Student: One glutamate near the target's N terminus is hydrogen-bonded by three consecutive binder residues. The target is a bacterial DUF465 domain-containing protein, and the binder is a nanobody, numbered sequentially rather than by an antibody scheme.

Target: MEKADEELVARWIDHDPELRRHIEEHQDFERQLEEYNRRAYLTADETVERRRIQKLKLAGRDRIEQILARYRAKEKSV

Starting nanobody: EVQLLESGGGLVQPGGSLRLSCAASGFTFSLHIMSWVRQAPGKGPEWVSGILNLSGNTYYADSVKGRFTISRDNSKNTLYLQMNSLRAEDTAVYYCARIKRIEDASSIQYRGQGTLVTVSS

Co-folded model of the target and the binder:
């Protein structure tokens, strides 16, 4: 995520519950993935779960980028 | 209520090191860009360093690059500044700040009361 996008998040996060929900979810997925990535060994079930979380994180990031695109357009039209 | 409380300042000789801490409360720390800003006696505020909210990418003023390291621990709601190779010109009150634009001291939303760092022989 680019610097300008993170600044846009910081600017709008207190005013947009949908954006907040997606950002908080993304941070939670990152925390879960960090825990899996620290382990020397994952079970078969844990490996499947890590992949599922990776896919959900990517989908959530796409949604965040869609929301931010609207804010970029909104700020230019002012 | 947003609160930012700095600590770790003190008197240190040139070449020395200090680690500043900032305890944050009253907001979701992990969602906000955080920064250190300093103000030397008789001068205006100077942006020192910032850390992004999502990527965690760090940015530094040219005057401190290679000597200072900003970090954050979102699980403890704490911002840090490791200051190495301190110089007399680093003497200032250091403020922890929540900021809207990284690298832009004019975009500070909240700052703490500050912690004094004095670098002197």
């Amino acid at each position: 995520m680019e610097k300008a996008d993170e600044e846009l998040v910081a600017r709008w996060i207190d005013h947009d519950p949908e954006l907040r929900r997606h950002i908080e979810e993304h941070q939670d997925f990152e925390r879960q993935l960090e825990e899996y990535n620290r382990r020397a060994y994952l079970t078969a079930d844990e490996t499947v779960e890590r992949r599922r979380i990776q896919k959900l994180k990517l989908a959530g990031r796409d949604r965040i980028e869609q929301i931010l695109a609207r804010y970029r357009a909104k700020e230019k039209s002012v | 209520e947003v609160q930012l409380l700095e600590s770790g300042g003190g008197l240190v000789q040139p070449g020395g090191s200090l680690r500043l801490s900032c305890a944050a409360s009253g907001f979701t720390f992990s969602l906000h860009i955080m920064s250190w800003v300093r103000q030397a006696p008789g001068k205006g505020p100077e942006w020192v360093s910032g850390i992004l909210n999502l990527s965690g990418n760090t940015y530094y003023a040219d005057s401190v690059k290679g000597r200072f390291t900003i970090s954050r621990d979102n699980s403890k709601n704490t911002l840090y500044l490791q200051m190495n190779s301190l110089r007399a010109e680093d003497t200032a009150v250091y403020y922890c700040a929540r900021i809207k634009r990284i690298e832009d001291a004019s975009s500070i939303q909240y700052r703490g009361q500050g912690t004094l760092v004095t670098v002197s022989s």

What surrounds that glutamate?

Tutor: It is target E6, on a mostly helical surface where charged K3, E7, R11, D14 and R20 mix with nonpolar A10, I13 and I23. All the structures and binding effects we discuss are predicted by computation, not measured.

Student: What does L31Q in CDR1 do?

Tutor: It underperforms in silico. The leucine rests against target I13, R20, I23 and E24, while the mutant cannot be placed reliably. Glutamine may be too polar for the two isoleucines.

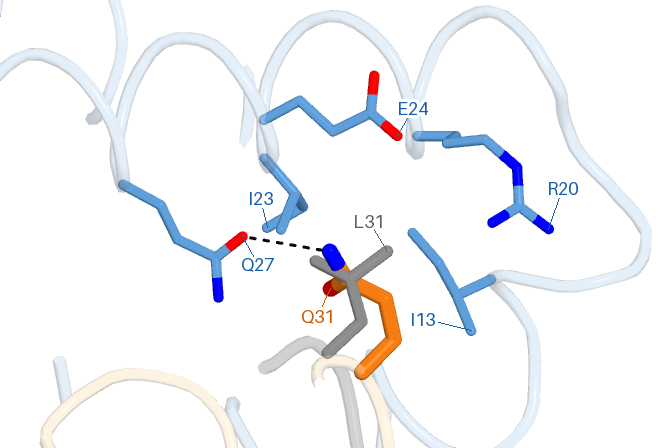
L31Q, with the old side chain gray, the new one orange, and target I13, R20, I23, E24 and Q27 blue. In every panel, a dashed line is a polar contact in that particular model; the text counts only contacts that most of the models share.

Student: And R101W in CDR3?

Tutor: The predicted effect is strongly negative. Arginine lies against target E7, close to the like charge of R11. Tryptophan removes that repulsion but yields no dependable pose, so the cause is unclear.

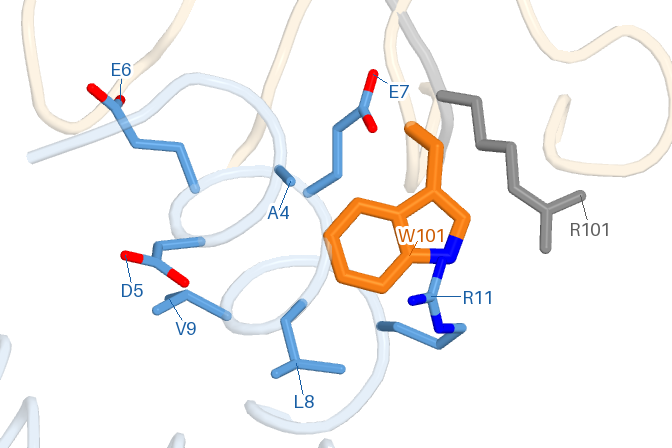
R101W laid onto the earlier pose, near target E6, E7 and R11.

Student: What about S30T in CDR1?

Tutor: Predicted binding is about the same. Serine's hydrogen bonds to target Q27 give way to a faint contact, while binder K100 gains packing with target R11. The starting sequence remains the working design.

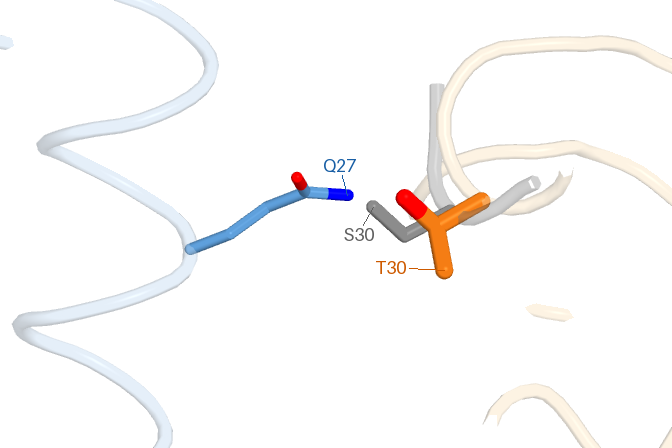
S30T beside target Q27.

Student: I99A in CDR3?

Tutor: The predicted effect is neutral. Isoleucine has no lasting target contact and alanine only grazes target A10, though binder K100 again meets target R11. I99 stays.

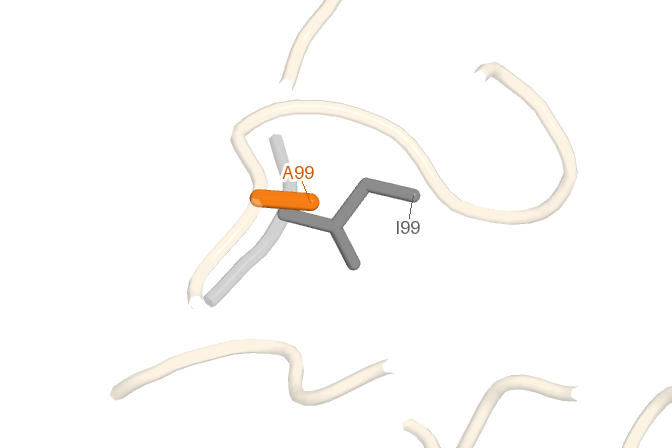
I99A, with no target residue close enough to draw.

Student: How does I102H in CDR3 fare?

Tutor: This mutant is a poorer predicted binder. Isoleucine leans on target K3, and its backbone hydrogen-bonds to E7. Histidine's placement is uncertain; perhaps it suits the lysine's hydrocarbon stem less well.

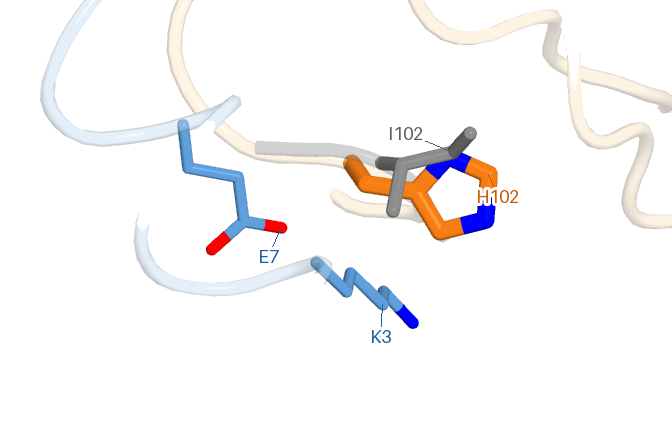
I102H beside target K3 and E7.

Student: And N53Q in CDR2?

Tutor: It outperforms the working design in silico by a wide margin and takes its place. Glutamine keeps the backbone hydrogen bond to target E6 and adds a side-chain bond to that residue's backbone. Its extra methylene probably supplies the reach.

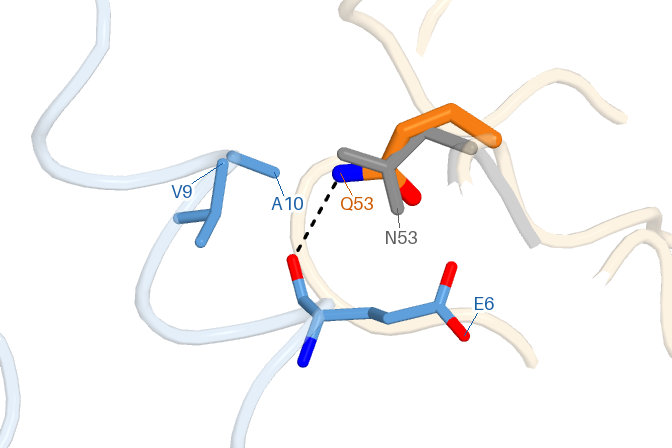
N53Q beside target E6, V9 and A10.

Student: What about L52I, next door?

Tutor: It underperforms heavily in silico. Leucine touches target K3 and E6, whereas isoleucine retains only E6. The two are isomers, so shape seems to matter: branching nearer the backbone may leave K3 uncovered.

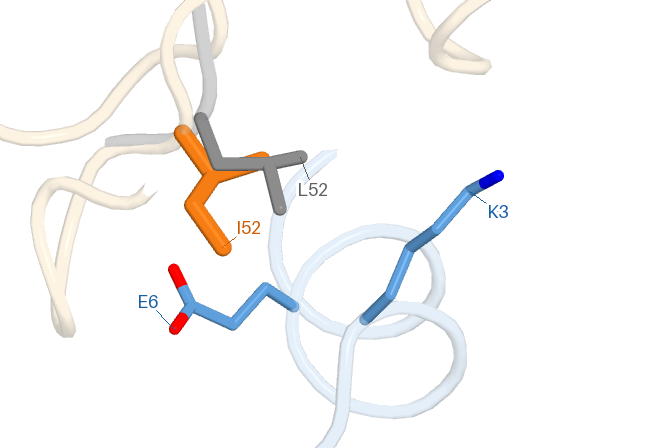
L52I beside target K3 and E6.

Student: L54Y, in the same loop?

Tutor: That makes a much poorer predicted binder. Leucine nestles among target M1, E6, I23 and Q27. Tyrosine gives up I23 and Q27 for packing and a hydrogen bond with H26, and binder K100 meets target R11. Those gains apparently cannot replace leucine's fit.

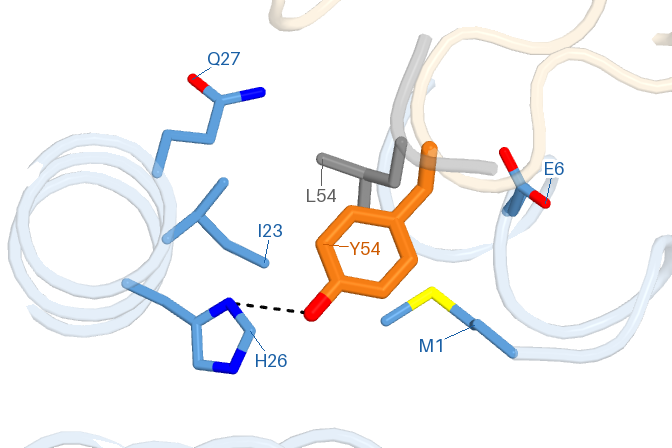
L54Y among target M1, E6, I23, H26 and Q27.

Student: What does H32Y in CDR1 do?

Tutor: The predicted effect is positive, and it joins N53Q in the working design. Histidine only brushes target I13 and D14; tyrosine packs against both and hydrogen-bonds to D14 and R20. A longer, hydroxyl-tipped side chain plausibly suits this mixed patch. The backbone of binder Q53 also gains a bond to target Q27.

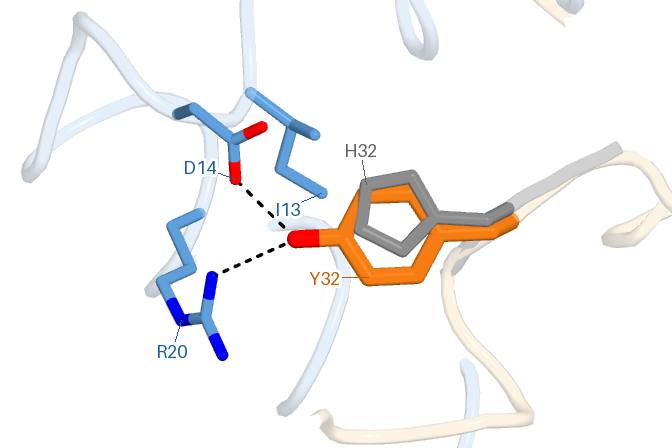
H32Y beside target I13, D14 and R20.

Student: And I99A on this background?

Tutor: Again the prediction hardly moves. Either side chain merely skims target A10, suggesting little role at the interface. The replacement is not kept.

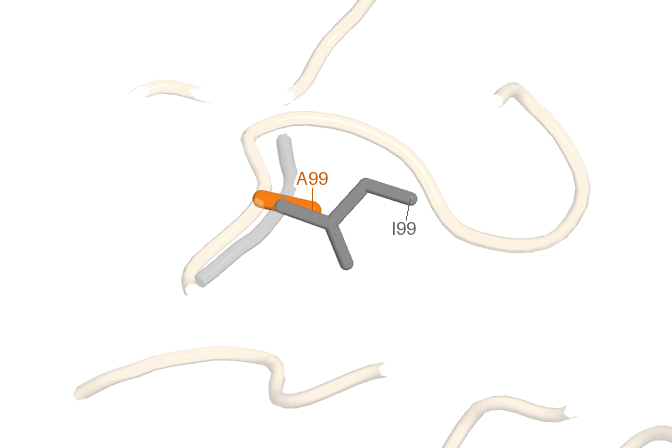
I99A, with no target residue near enough to show.

Student: What about L52T with S55G in CDR2?

Tutor: Together they greatly underperform in silico. Threonine loses target K3, and glycine gives up serine's hydrogen bonds to E6. Binder Q53 loses its backbone bonds to target E6 and Q27, and binder L54 leaves target M1, although binder I33 and Q53 gain packing with E6. The loop seems to shift, but neither replacement can be blamed alone.

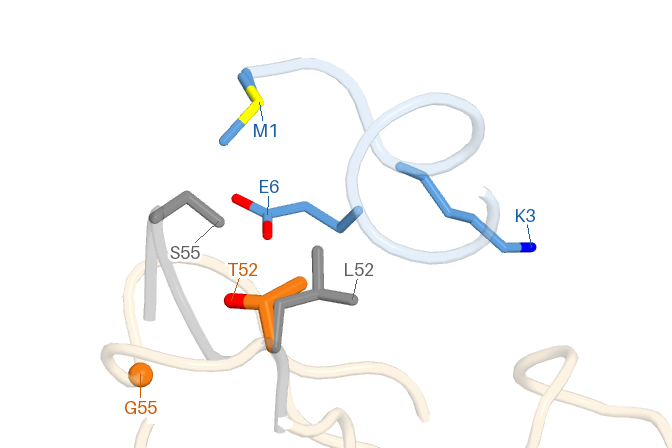
L52T and S55G beside target M1, K3 and E6.

Student: L31D with L54D?

Tutor: The predicted effect is strongly negative. The leucines cover target I13 and I23 and also touch acidic E24 and E6, while the mutant has no trustworthy pose. Aspartates would plausibly sacrifice nonpolar packing and add repulsion, though their separate costs are unknown.

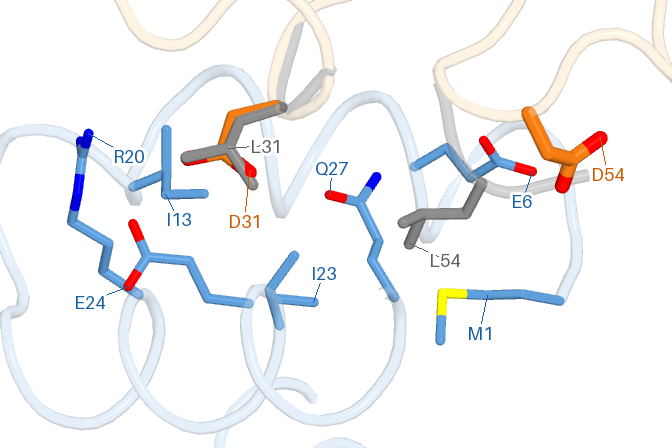
L31D and L54D laid onto the earlier pose, near target E6, I13, I23 and E24.

Student: How do K100L and R101S in CDR3 fare?

Tutor: The pair gives a better predicted binder, and both enter the working design. Lysine scarcely reaches target E7 and A10, whereas leucine settles against A10 and R11. Serine trades arginine's packing on target E7 for a hydrogen bond. Less positive charge near target R11 may help, but the credit belongs to the pair.

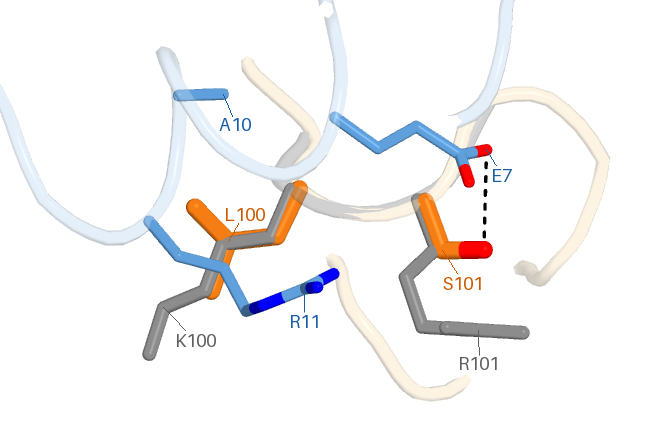
K100L and R101S beside target E7, A10 and R11.

Student: And S30D?

Tutor: It ties in silico and is not adopted. Aspartate keeps the backbone bond to target Q27, swaps the side-chain bond for packing, and forms a salt bridge with target R31. Binder L31 also reaches target I23. The cost of stripping water from the charges may offset the gains.

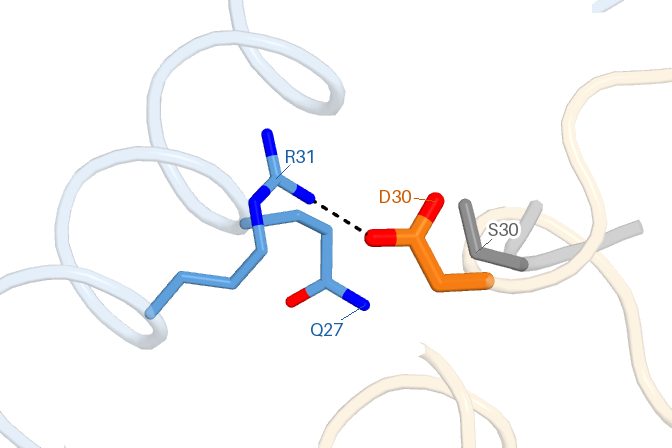
S30D beside target Q27 and R31.

Student: What does I33Q in CDR1 do?

Tutor: Its predicted effect is negative. Both side chains sit against target E7 and A10, but binder L100 loses A10 and binder S101 loses its bond to E7. Although binder E103 gains packing with target K3, glutamine appears to unsettle CDR3.

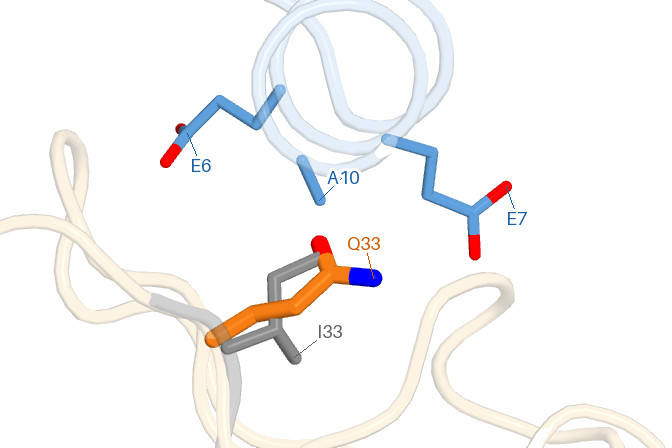
I33Q beside target E6, E7 and A10.

Student: S101Y with E103G in CDR3?

Tutor: Predicted binding stays level, so neither is kept. Tyrosine replaces serine's bond to target E7 with packing on E7 and R11 and a hydrogen bond to R11. Glycine forfeits the salt bridge to target K3. Gain and loss may cancel, and position 101 evidently can hold a ring in this setting.

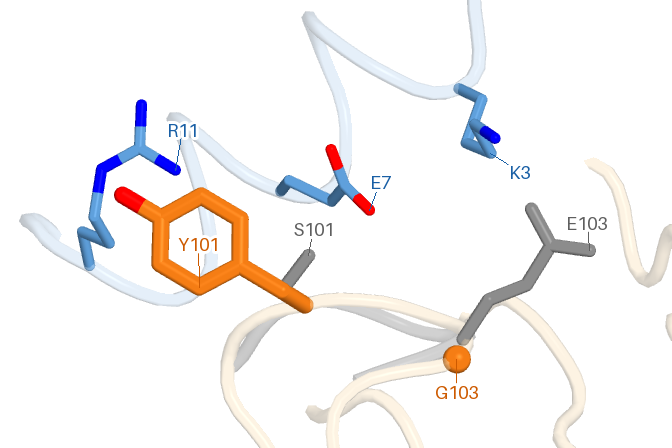
S101Y and E103G beside target K3, E7 and R11.

Student: What about Y59R in CDR2?

Tutor: There is no clear predicted change, and Y59 stays. Tyrosine's packing against target K3 dwindles to a glancing touch, and binder E103 loses its salt bridge there. Those contacts seem dispensable.

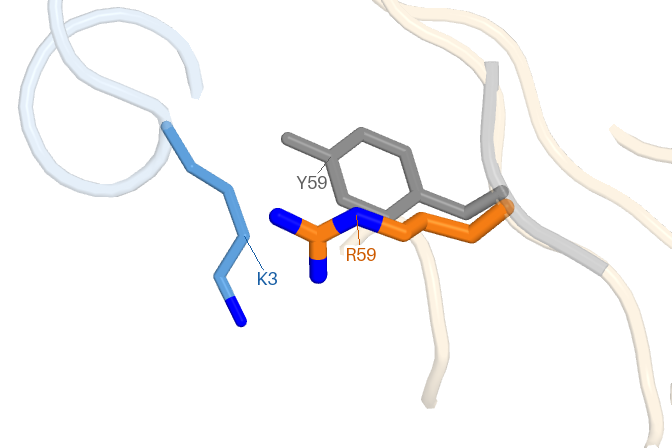
Y59R beside target K3.

Student: And L31T?

Tutor: It matches the working design in silico without displacing it. Leucine here contacts target I13, R20 and E24; threonine contacts I13 and I23, and binder T28 loses its bond to target R20. Threonine's methyl group may preserve nonpolar contact in a way glutamine cannot.

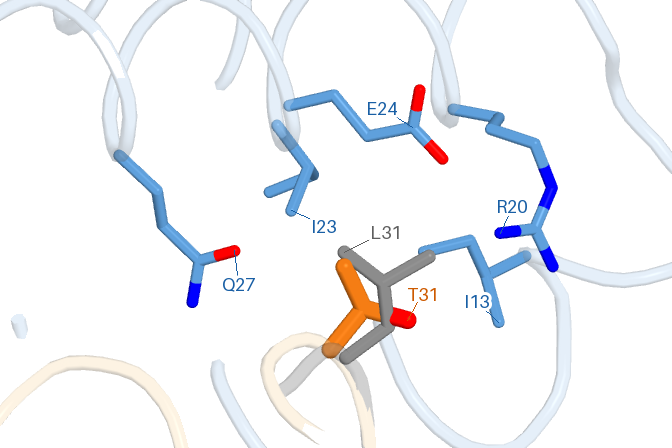
L31T among target I13, R20, I23, E24 and Q27.

Student: How about L54M with S55D?

Tutor: The predicted effect is neutral, and neither is carried forward. Methionine keeps leucine's contacts except target Q27. Aspartate retains the backbone bond to target E6 but loses serine's side-chain bond and brings like charges together. Its new bond to the backbone of target M1 may compensate.

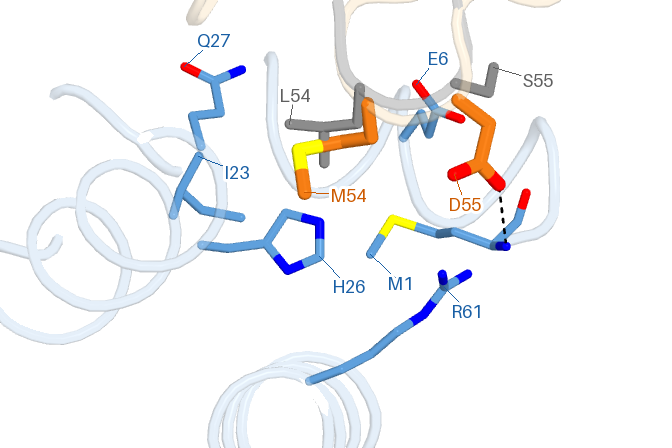
L54M and S55D among target M1, E6, I23, H26 and Q27.

Student: Which design comes out best overall?

Tutor: The one carrying H32Y, N53Q, K100L and R101S. It is a far better predicted binder than the start, with a confidently modelled interface.

Final nanobody: EVQLLESGGGLVQPGGSLRLSCAASGFTFSLYIMSWVRQAPGKGPEWVSGILQLSGNTYYADSVKGRFTISRDNSKNTLYLQMNSLRAEDTAVYYCARILSIEDASSIQYRGQGTLVTVSS

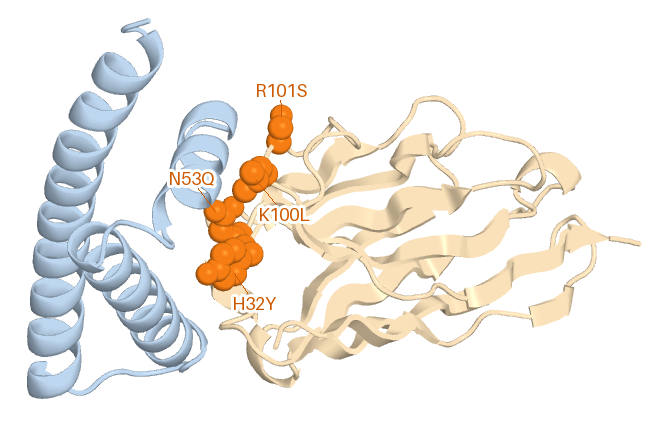
The whole final complex, with the target pale blue, the binder pale orange and the side chains that differ from the start as orange spheres.

Student: So what does this target want from a binder?

Tutor: The predictions favor a CDR2 fitted closely around target E6: glutamine at binder position 53 to reach its backbone, leucine at 52 to cover target K3, a leucine-like chain at 54 to reach target I23, and a hydrogen-bonding residue at 55. In CDR1 they favor tyrosine at 32 for target I13, D14 and R20, isoleucine at 33, and some nonpolar surface at 31. In CDR3 they favor I102, plus the uncharged pair L100 and S101 near target E7 and R11. Binder positions 30, 59 and 99 tolerate the replacements tried.

They argue against glutamine at binder position 31 or 33, branching near the backbone at 52, tyrosine at 54, tryptophan at 101, histidine at 102, and paired aspartates at 31 and 54. An added hydrogen bond or salt bridge is not enough in itself; the predicted gains come where new contacts leave the surrounding fit intact.